# Mutating a nanobody against an Mrr domain protein

The target was a restriction endonuclease type IV Mrr domain-containing protein from unclassified Thermoplasmatales, possibly a single domain of it.

Target sequence: MYPFYQESELINPVSEYFKDKGYKVRYEIRIGFCRADIVAFKDEKTTAVELKLRDWKKAIVQAKNYQLGTNYVYIAIPLSRVYNFLRKAEHYIKNEGIGLLIINEKTLKVNKYINAKHSKKQIGNISFDAVNKKMFKPSKYKFL

Starting nanobody, numbered sequentially rather than by an antibody scheme: EVQLVESGGGLVQAGGSLRLSCVASGITIEDSLLAWYRQPPGNERDWVATIIEEFTKYADSVKGRFTVSRDNAKNTLYLQMNSLEPEDTATYYCWDSNDDIWGQGTLVTVSS

Folding the sequences together gives this model.
């Protein structure tokens, strides 16, 4: 009913989803040539998340890049966008092993629609300790 | 603890109808992503249908014949199966995505 206006509005619901599952999250983490919106860490398991409102092709390009540096990669979209996204991208992201999270705009509950597969093209793994040693201000936040 | 309990399976003639139920506890199904899967004898589990809020999606093999729905007051997920075919014979499972919890399953046998 009330769609998200900015991708930054997806950050908190997705962050809480991972935190409730025992993950620690960090924001705007460089992986290859792109910055992942969120990276979640639990033990040695790493998961990158690309938040997206519309441009599904760009989201897929970015997600494929993150598969080089994390065990799992998700794209997160609003529930209001799920029909159009799946019609265009579902087969492709399943074949790439990219997962899908859906955020309910009204309740802010996050549901996992497609499980991510462990990356087959991973060439490294983002380190929580290395990321944790650096202060990093997310560029997508406007005011806090 | 999250639990899912399926019921309503049985023997039915081809062309018949059956409604399966999945009663949930430990979660609220109203805003949960839930799905039905089925496992034909000697085969892997196949996806059947998914529901989240008003969004539903069906496998091609069941479109137009099966309808997923829920009763939020009873915390129960349903699968209405119409125009059943022998190929629909399987153990049917409900599944909660976020907790990755399966029910025990309910057997549906469609005779010719």
């Amino acid at each position: 009913m009330y769609p998200f206006y900015q991708e930054s509005e997806l950050i908190n619901p997705v962050s809480e989803y991972f935190k409730d599952k025992g993950y620690k999250v960090r924001y705007e983490i460089r992986i290859g040539f792109c910055r992942a919106d969120i990276v979640a860490f639990k033990d040695e398991k790493t998961t990158a998340v690309e938040l997206k409102l519309r441009d599904w092709k760009k989201a897929i390009v970015q997600a494929k890049n993150y598969q080089l540096g994390t065990n799992y990669v998700y794209i997160a979209i609003p529930l209001s966008r799920v029909y159009n996204f799946l019609r265009k991208a579902e087969h492709y992201i399943k074949n790439e092993g990219i997962g899908l999270l859906i955020i309910n705009e009204k309740t802010l509950k996050v549901n996992k629609y497609i499980n991510a597969k462990h990356s087959k093209k991973q060439i490294g793994n983002i380190s929580f300790d290395a990321v944790n040693k650096k202060m990093f201000k997310p560029s997508k936040y406007k005011f806090l | 603890e999250v639990q899912l309990v399926e019921s309503g399976g049985g023997l039915v003639q081809a062309g018949g109808s059956l409604r399966l139920s999945c009663v949930a506890s430990g979660i609220t199904i109203e805003d949960s992503l839930l799905a039905w899967y089925r496992q034909p004898p000697g085969n892997e589990r196949d996806w059947v249908a998914t529901i989240i809020e008003e969004f539903t999606k069906y496998a091609d093999s069941v479109k137009g014949r099966f309808t997923v729905s829920r009763d939020n007051a009873k915390n129960t997920l349903y699968l209405q199966m119409n125009s059943l075919e022998p190929e629909d014979t399987a153990t049917y499972y409900c599944w909660d995505s976020n907790d990755d919890i399966w029910g025990q399953g309910t057997l549906v046998t469609v005779s010719s």

All structures and binding effects described here came from computation, not experiment.

## The CDR loops and the target's strands

The first mutant changed Ile29 to Val and Leu33 to Tyr, and the short version was likely much worse binding. In the starting binder, Leu33 of CDR1 lay against the target's Asn111 and Tyr113, and its backbone hydrogen-bonded to Asn111. Ile29 made no consistent contact. The mutant could not be placed reliably on the target, and neither mutation could be blamed individually.

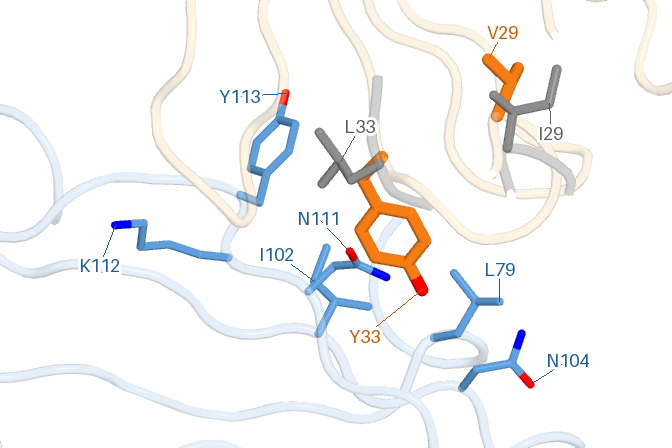
Leu33 to Tyr and Ile29 to Val near the target's Asn111 and Tyr113, with old side chains gray, new ones orange and target residues blue. Here and below, any dashes link polar atoms that lie close in one sampled model; a bond that most other predictions lack is treated as absent in the text.

With Asp31 to Glu and Asn98 to Gln applied, binding was presumably greatly reduced. Asp31 had formed a salt bridge with the target's Lys109, while Asn98 in CDR3 had hydrogen-bonded to the target's Lys21, Asn111 and the backbone of Val110 and Lys112. Each mutation added only a methylene, but no dependable complex emerged, suggesting that reach mattered at one or both positions.

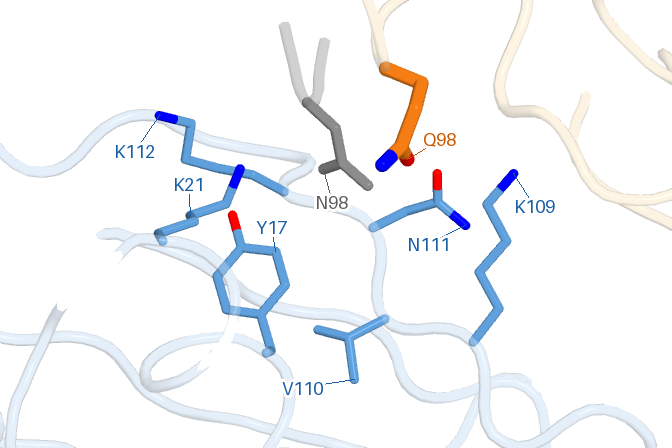
Asn98 to Gln beside the target's Lys21, Val110, Asn111 and Lys112.

Ile52 to Leu and Lys57 to Arg, both in CDR2, yielded a predicted tighter binder. Leu52 kept isoleucine's contacts with the target's Leu79 and Asn111 and also reached Ile102, perhaps because leucine branches farther from the backbone. Arg57 preserved the salt bridge with the target's Glu90, and this larger hydrogen-bond donor also engaged Tyr113. Either could have helped, and both entered the running best.

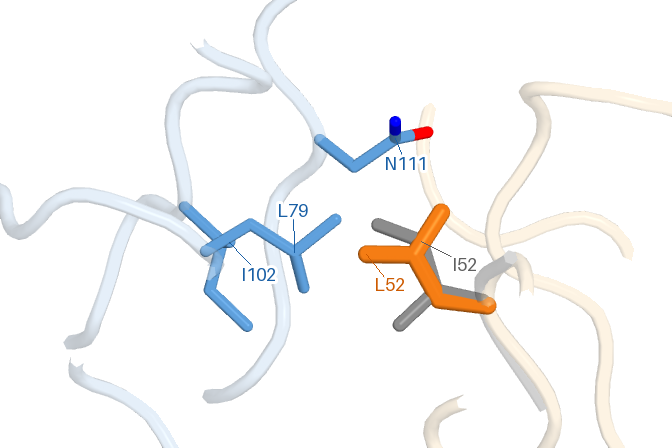
Ile52 to Leu among the target's Leu79, Ile102 and Asn111.

Judged against the running best, the mutant with Leu33 to Tyr and Ser97 to Asn had a far looser predicted hold. Ser97 had hydrogen-bonded to the backbone of the target's Lys112, between the residues that Leu33 touched. Both replacements brought extra bulk to the same strand, but without a trustworthy model of the complex, crowding remained a guess.

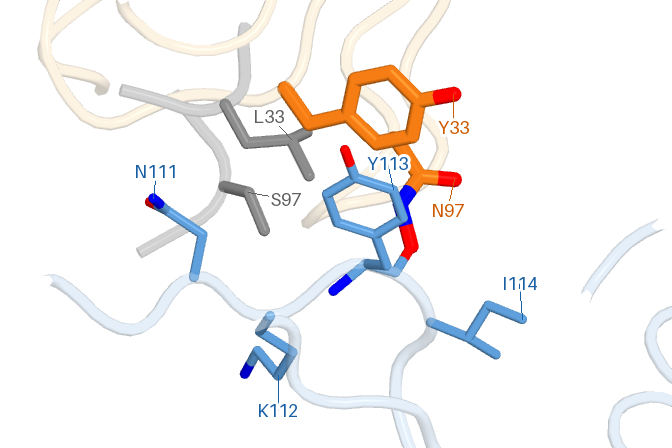
Leu33 to Tyr and Ser97 to Asn along the target's Asn111, Lys112 and Tyr113.

## CDR2 beside Tyr83 and Leu79

For Thr56 to Lys with Asp99 to Asn, the predicted binding call was an improvement. Thr56 had only grazed the target's Tyr83, whereas Lys56 hydrogen-bonded to it through the binder's backbone. Position 99 made no lasting contact either way. Elsewhere, the binder's Asp31 came against the target's Thr107, and its Thr50 lost touch with Tyr113. The pair made the binder more positive, but charge and the new bond could not be separated as causes. Both mutations were kept.

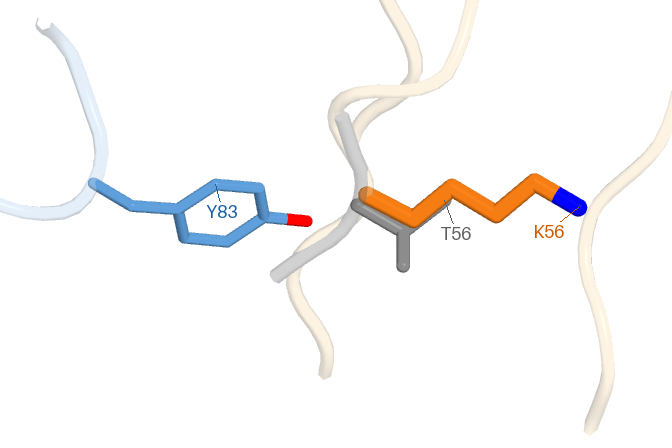
Thr56 to Lys next to the target's Tyr83.

The short version for Glu53 to Val was likely better binding. Glu53 had rested on the target's Leu79 and hydrogen-bonded to its Asn104. Valine kept only the Leu79 contact, and the binder's Asp31 drew away from Thr107. A small nonpolar side chain plausibly suited the neighboring leucine better than a carboxylate, which is costly to strip of water. Val53 joined the running best.

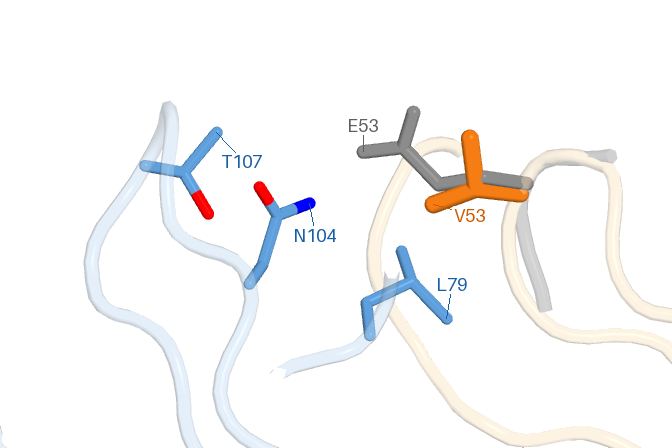
Glu53 to Val near the target's Leu79, Asn104 and Thr107.

## CDR1 and CDR3 along Asn111 to Tyr113

With Leu33 to Asn and Asn98 to Asp applied, binding was presumably much reduced. The first mutation put a polar amide where leucine had met the target's Tyr113. The second removed a hydrogen-bond donor from a residue that had bonded to the target's backbone and by now also lay against Asn111. Either could have hurt, but no credible binding arrangement was found.

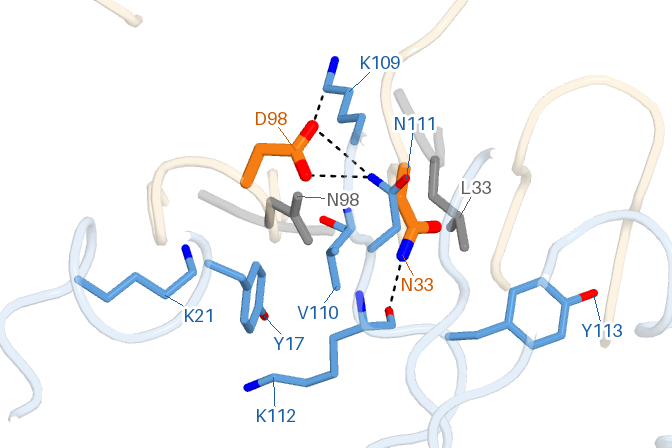
Asn98 to Asp and Leu33 to Asn near the target's Lys21 and Val110 through Tyr113.

Ile29 to Val and Leu33 to Tyr, now applied to the updated running best, yielded a far looser binder in the prediction. This time the complex could be modelled. Val29 made no regular contact, and Tyr33 kept leucine's contacts with the target's Asn111 and Tyr113. The visible loss lay in CDR2, where Lys56 no longer bonded to the target's Tyr83.

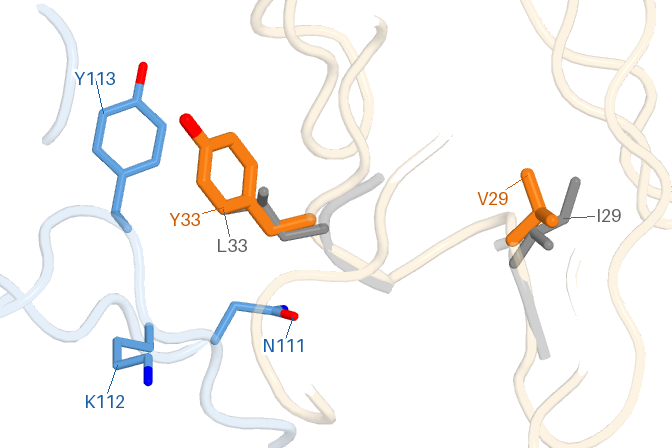
Leu33 to Tyr and Ile29 to Val, with the target's Asn111, Lys112 and Tyr113.

Judged against the running best, Leu33 to Tyr alone had a much looser predicted hold. Again the local contacts survived while the bond from the binder's Lys56 to the target's Tyr83 disappeared. Tyrosine was therefore sufficient for a large loss, possibly because its ring shifted how the binder sat.

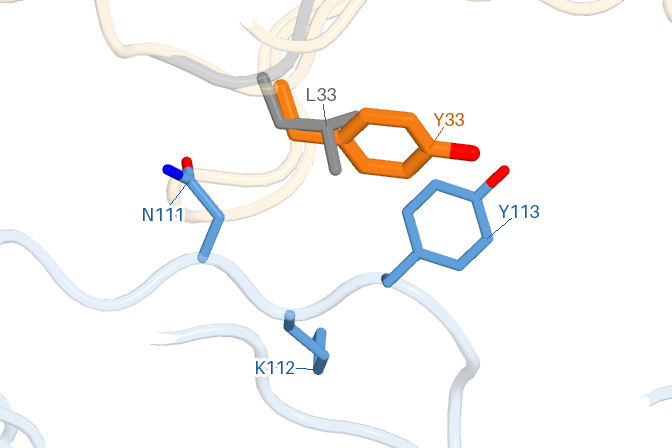
Leu33 to Tyr against the target's Asn111 and Tyr113.

For Ser97 to Asn alone, the predicted call was greatly weakened binding. Asparagine still hydrogen-bonded to the backbone of the target's Lys112, and the binder's Asp31 regained contact with Thr107. The contacts did not explain the loss, although the smaller serine may have fitted more easily beside the strand.

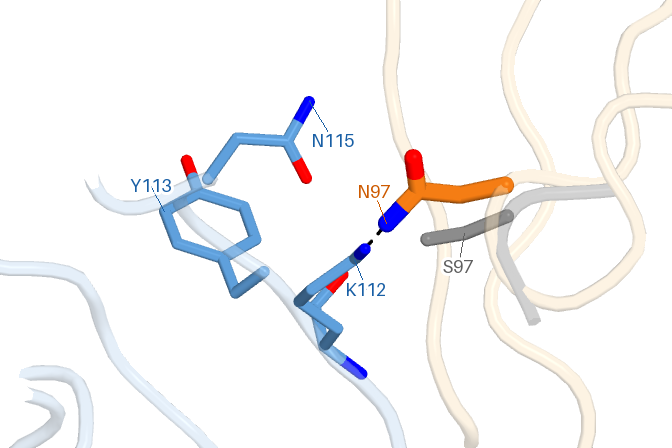
Ser97 to Asn beside the target's Lys112, Tyr113 and Asn115.

The short version for Ile29 to Val with Asn98 to Glu was likely worse binding. Glu98 exchanged asparagine's hydrogen bonds and packing for a salt bridge with the target's Lys21. Val29 stayed out of the interface, and the backbone of the binder's Asp31 gained a bond to the target's Lys109. An exposed ion pair probably repaid little of the lost network, though the glutamate was not tested alone.

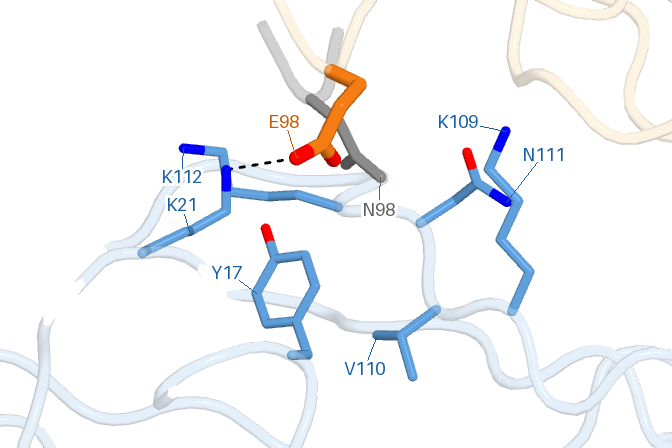
Asn98 to Glu near the target's Lys21 and Val110 through Lys112.

## The helical face and the neighborhood of Lys109

With Phe55 to Leu applied, binding was presumably reduced. The phenyl ring in CDR2 had spanned the target's helical Val82, Tyr83 and Leu86 as well as Tyr113 on the strand. Leucine reached only Tyr113, and the neighboring Lys56 lost its bond to the target's Tyr83. This broad hydrophobic patch apparently needed the larger side chain.

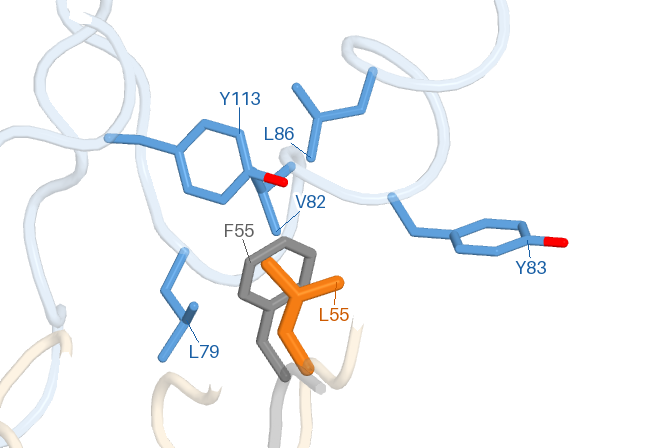
Phe55 to Leu among the target's Val82, Tyr83, Leu86 and Tyr113.

Ser97 to Asn and Asn98 to Glu yielded a predicted looser binder. Asn97 only brushed the target's Lys112, and Glu98 gave up the asparagine network for a salt bridge, this time with Lys109. In CDR1, Ser32 and Leu33 lost their hydrogen bonds to the target's Lys109 and Asn111, respectively. The setback was nevertheless milder than with Asn97 alone, so the effects did not simply add.

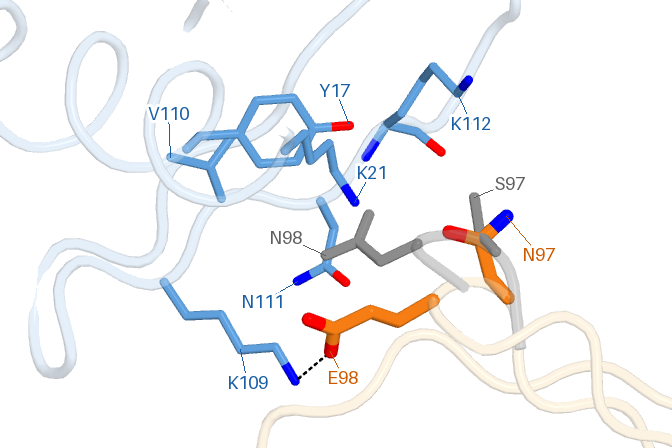
Asn98 to Glu and Ser97 to Asn near the target's Lys109, Asn111 and Lys112.

Judged against the running best, the Thr28 to Glu mutant had a predicted hold neither appreciably firmer nor looser. Both side chains merely skimmed the target's Lys109. The binder's Asp31 lost its salt bridge to that lysine but gained a backbone bond to it, a hydrogen bond to Asn104 and contact with Thr107. These changes may have offset one another, and Thr28 was retained.

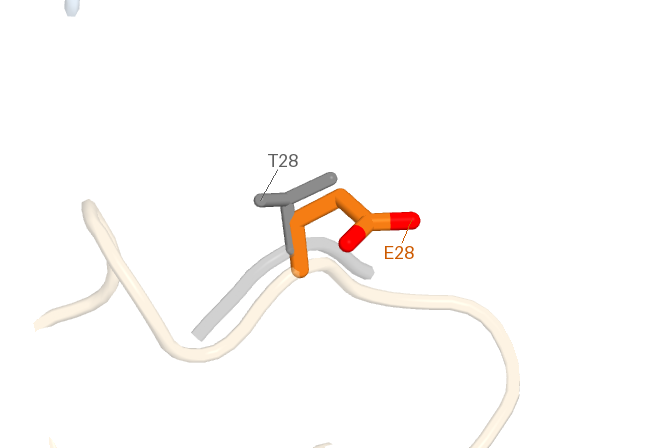
Thr28 to Glu, with no target residue near enough to be drawn.

For Asp31 to Gln with Arg57 to Asn, the predicted call was severely weakened binding. The binder adopted a different orientation, with Gln31 making no stable contact. Asn57 lay against the target's Tyr113 and hydrogen-bonded to it and to Lys94. The salt bridges to the target's Lys109 and Glu90 were gone, suggesting that one or both had helped to position the binder.

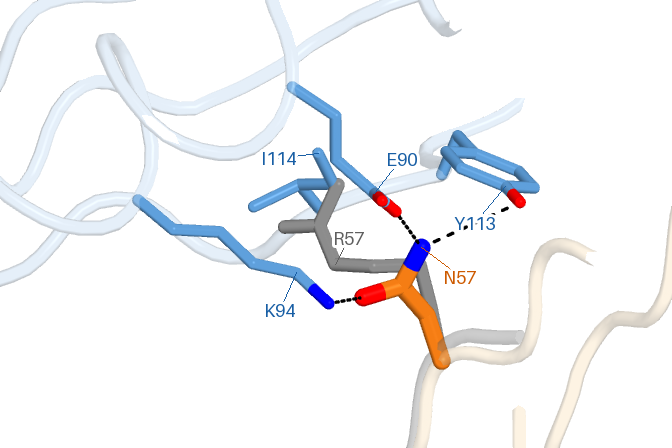
Arg57 to Asn near the target's Glu90, Lys94 and Tyr113, with the old binder superimposed on the new pose.

## Around Tyr113 and Tyr83

The short version for Leu33 to Tyr with Asn98 to Glu was likely far worse binding. Both original residues had touched and hydrogen-bonded to the target's Asn111, and the mutant gave no reliable complex. Tyr33 had already caused a large predicted loss alone, so the glutamate's share was unclear.

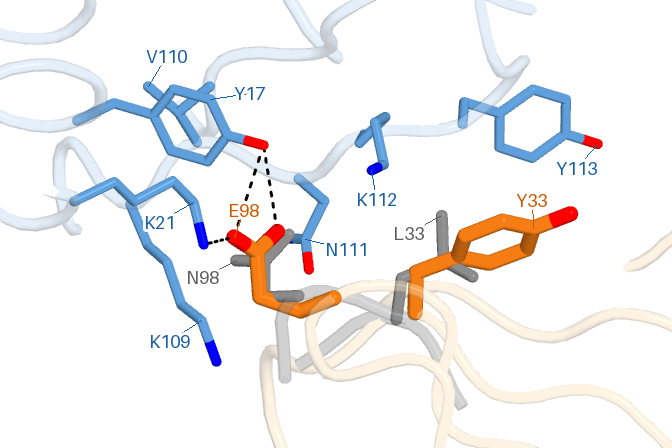
Asn98 to Glu and Leu33 to Tyr near the target's Lys21, Asn111 and Tyr113.

With Glu54 to Asp applied, binding was presumably maintained. Glu54 in CDR2 had only fleetingly met the target's Tyr83, and the shorter aspartate made no persistent contact. With the charge conserved, there was evidently little to gain or lose, and Glu54 stayed.

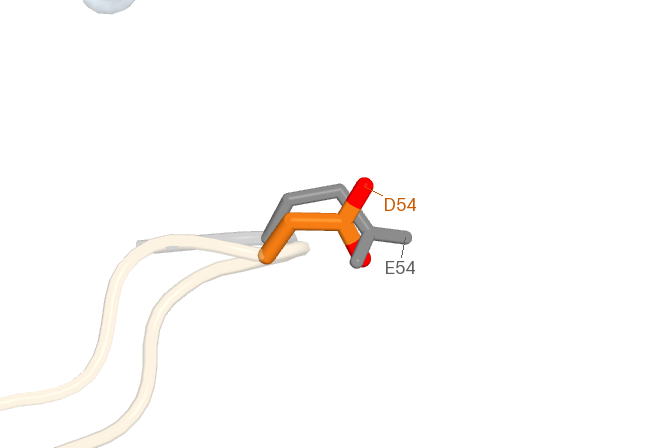
Glu54 to Asp, with no target residue close enough to appear.

Leu33 to Phe yielded a predicted looser binder. Phe33 kept the contacts with the target's Asn111 and Tyr113, but the binder's Lys56 lost its bond to Tyr83 and its Asn98 no longer nestled against Asn111. The penalty was smaller than with tyrosine, suggesting that the ring was already too bulky and that a hydroxyl aggravated the misfit.

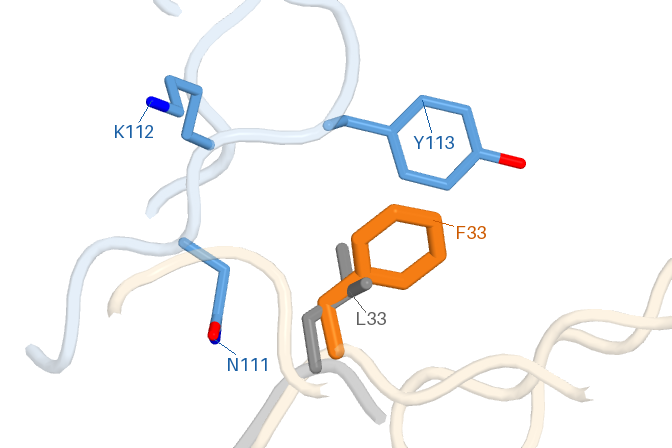
Leu33 to Phe beside the target's Asn111, Lys112 and Tyr113.

## What the target favored

The best design carried Ile52 to Leu, Glu53 to Val, Thr56 to Lys, Lys57 to Arg and Asp99 to Asn. It was predicted to bind far better than the starting nanobody, with moderate confidence in the modelled interface.

Final sequence: EVQLVESGGGLVQAGGSLRLSCVASGITIEDSLLAWYRQPPGNERDWVATILVEFKRYADSVKGRFTVSRDNAKNTLYLQMNSLEPEDTATYYCWDSNNDIWGQGTLVTVSS

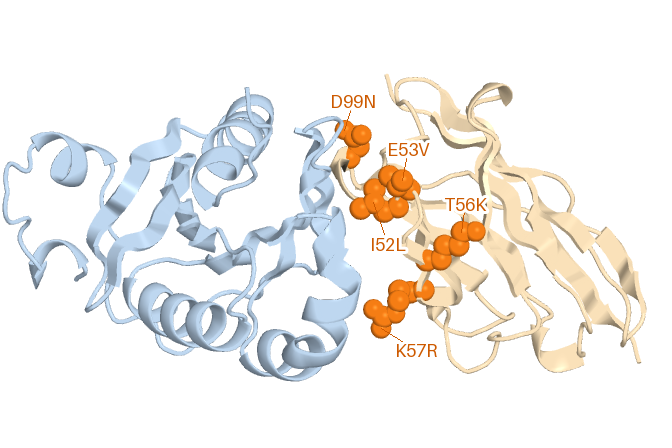
The final complex, with the target pale blue, the binder pale orange and the mutated side chains as orange spheres.

In CDR2, the predictions favored nonpolar cover: Leu52 against the target's Leu79 and Ile102, Val53 against Leu79, and the large ring of Phe55 across Val82, Tyr83, Leu86 and Tyr113. Beside these, they favored a positive Arg57 facing the target's Glu90 and a backbone bond from Lys56 to Tyr83, though each arrived with another mutation.

Along the target's Lys109 to Tyr113, the predictions favored the compact originals: acidic Asp31 and polar Ser32 by Lys109, aliphatic Leu33 by Asn111 and Tyr113, and Ser97 and Asn98 bonding to the target's backbone. Binder positions 28 and 54 tolerated the acidic replacements tried.

The changes to avoid, by these predictions, were an aromatic ring at binder position 33, asparagine at 97 and leucine at 55. Every mutant that replaced Asn98 or Asp31 also fared worse, although those mutations were tested only in pairs.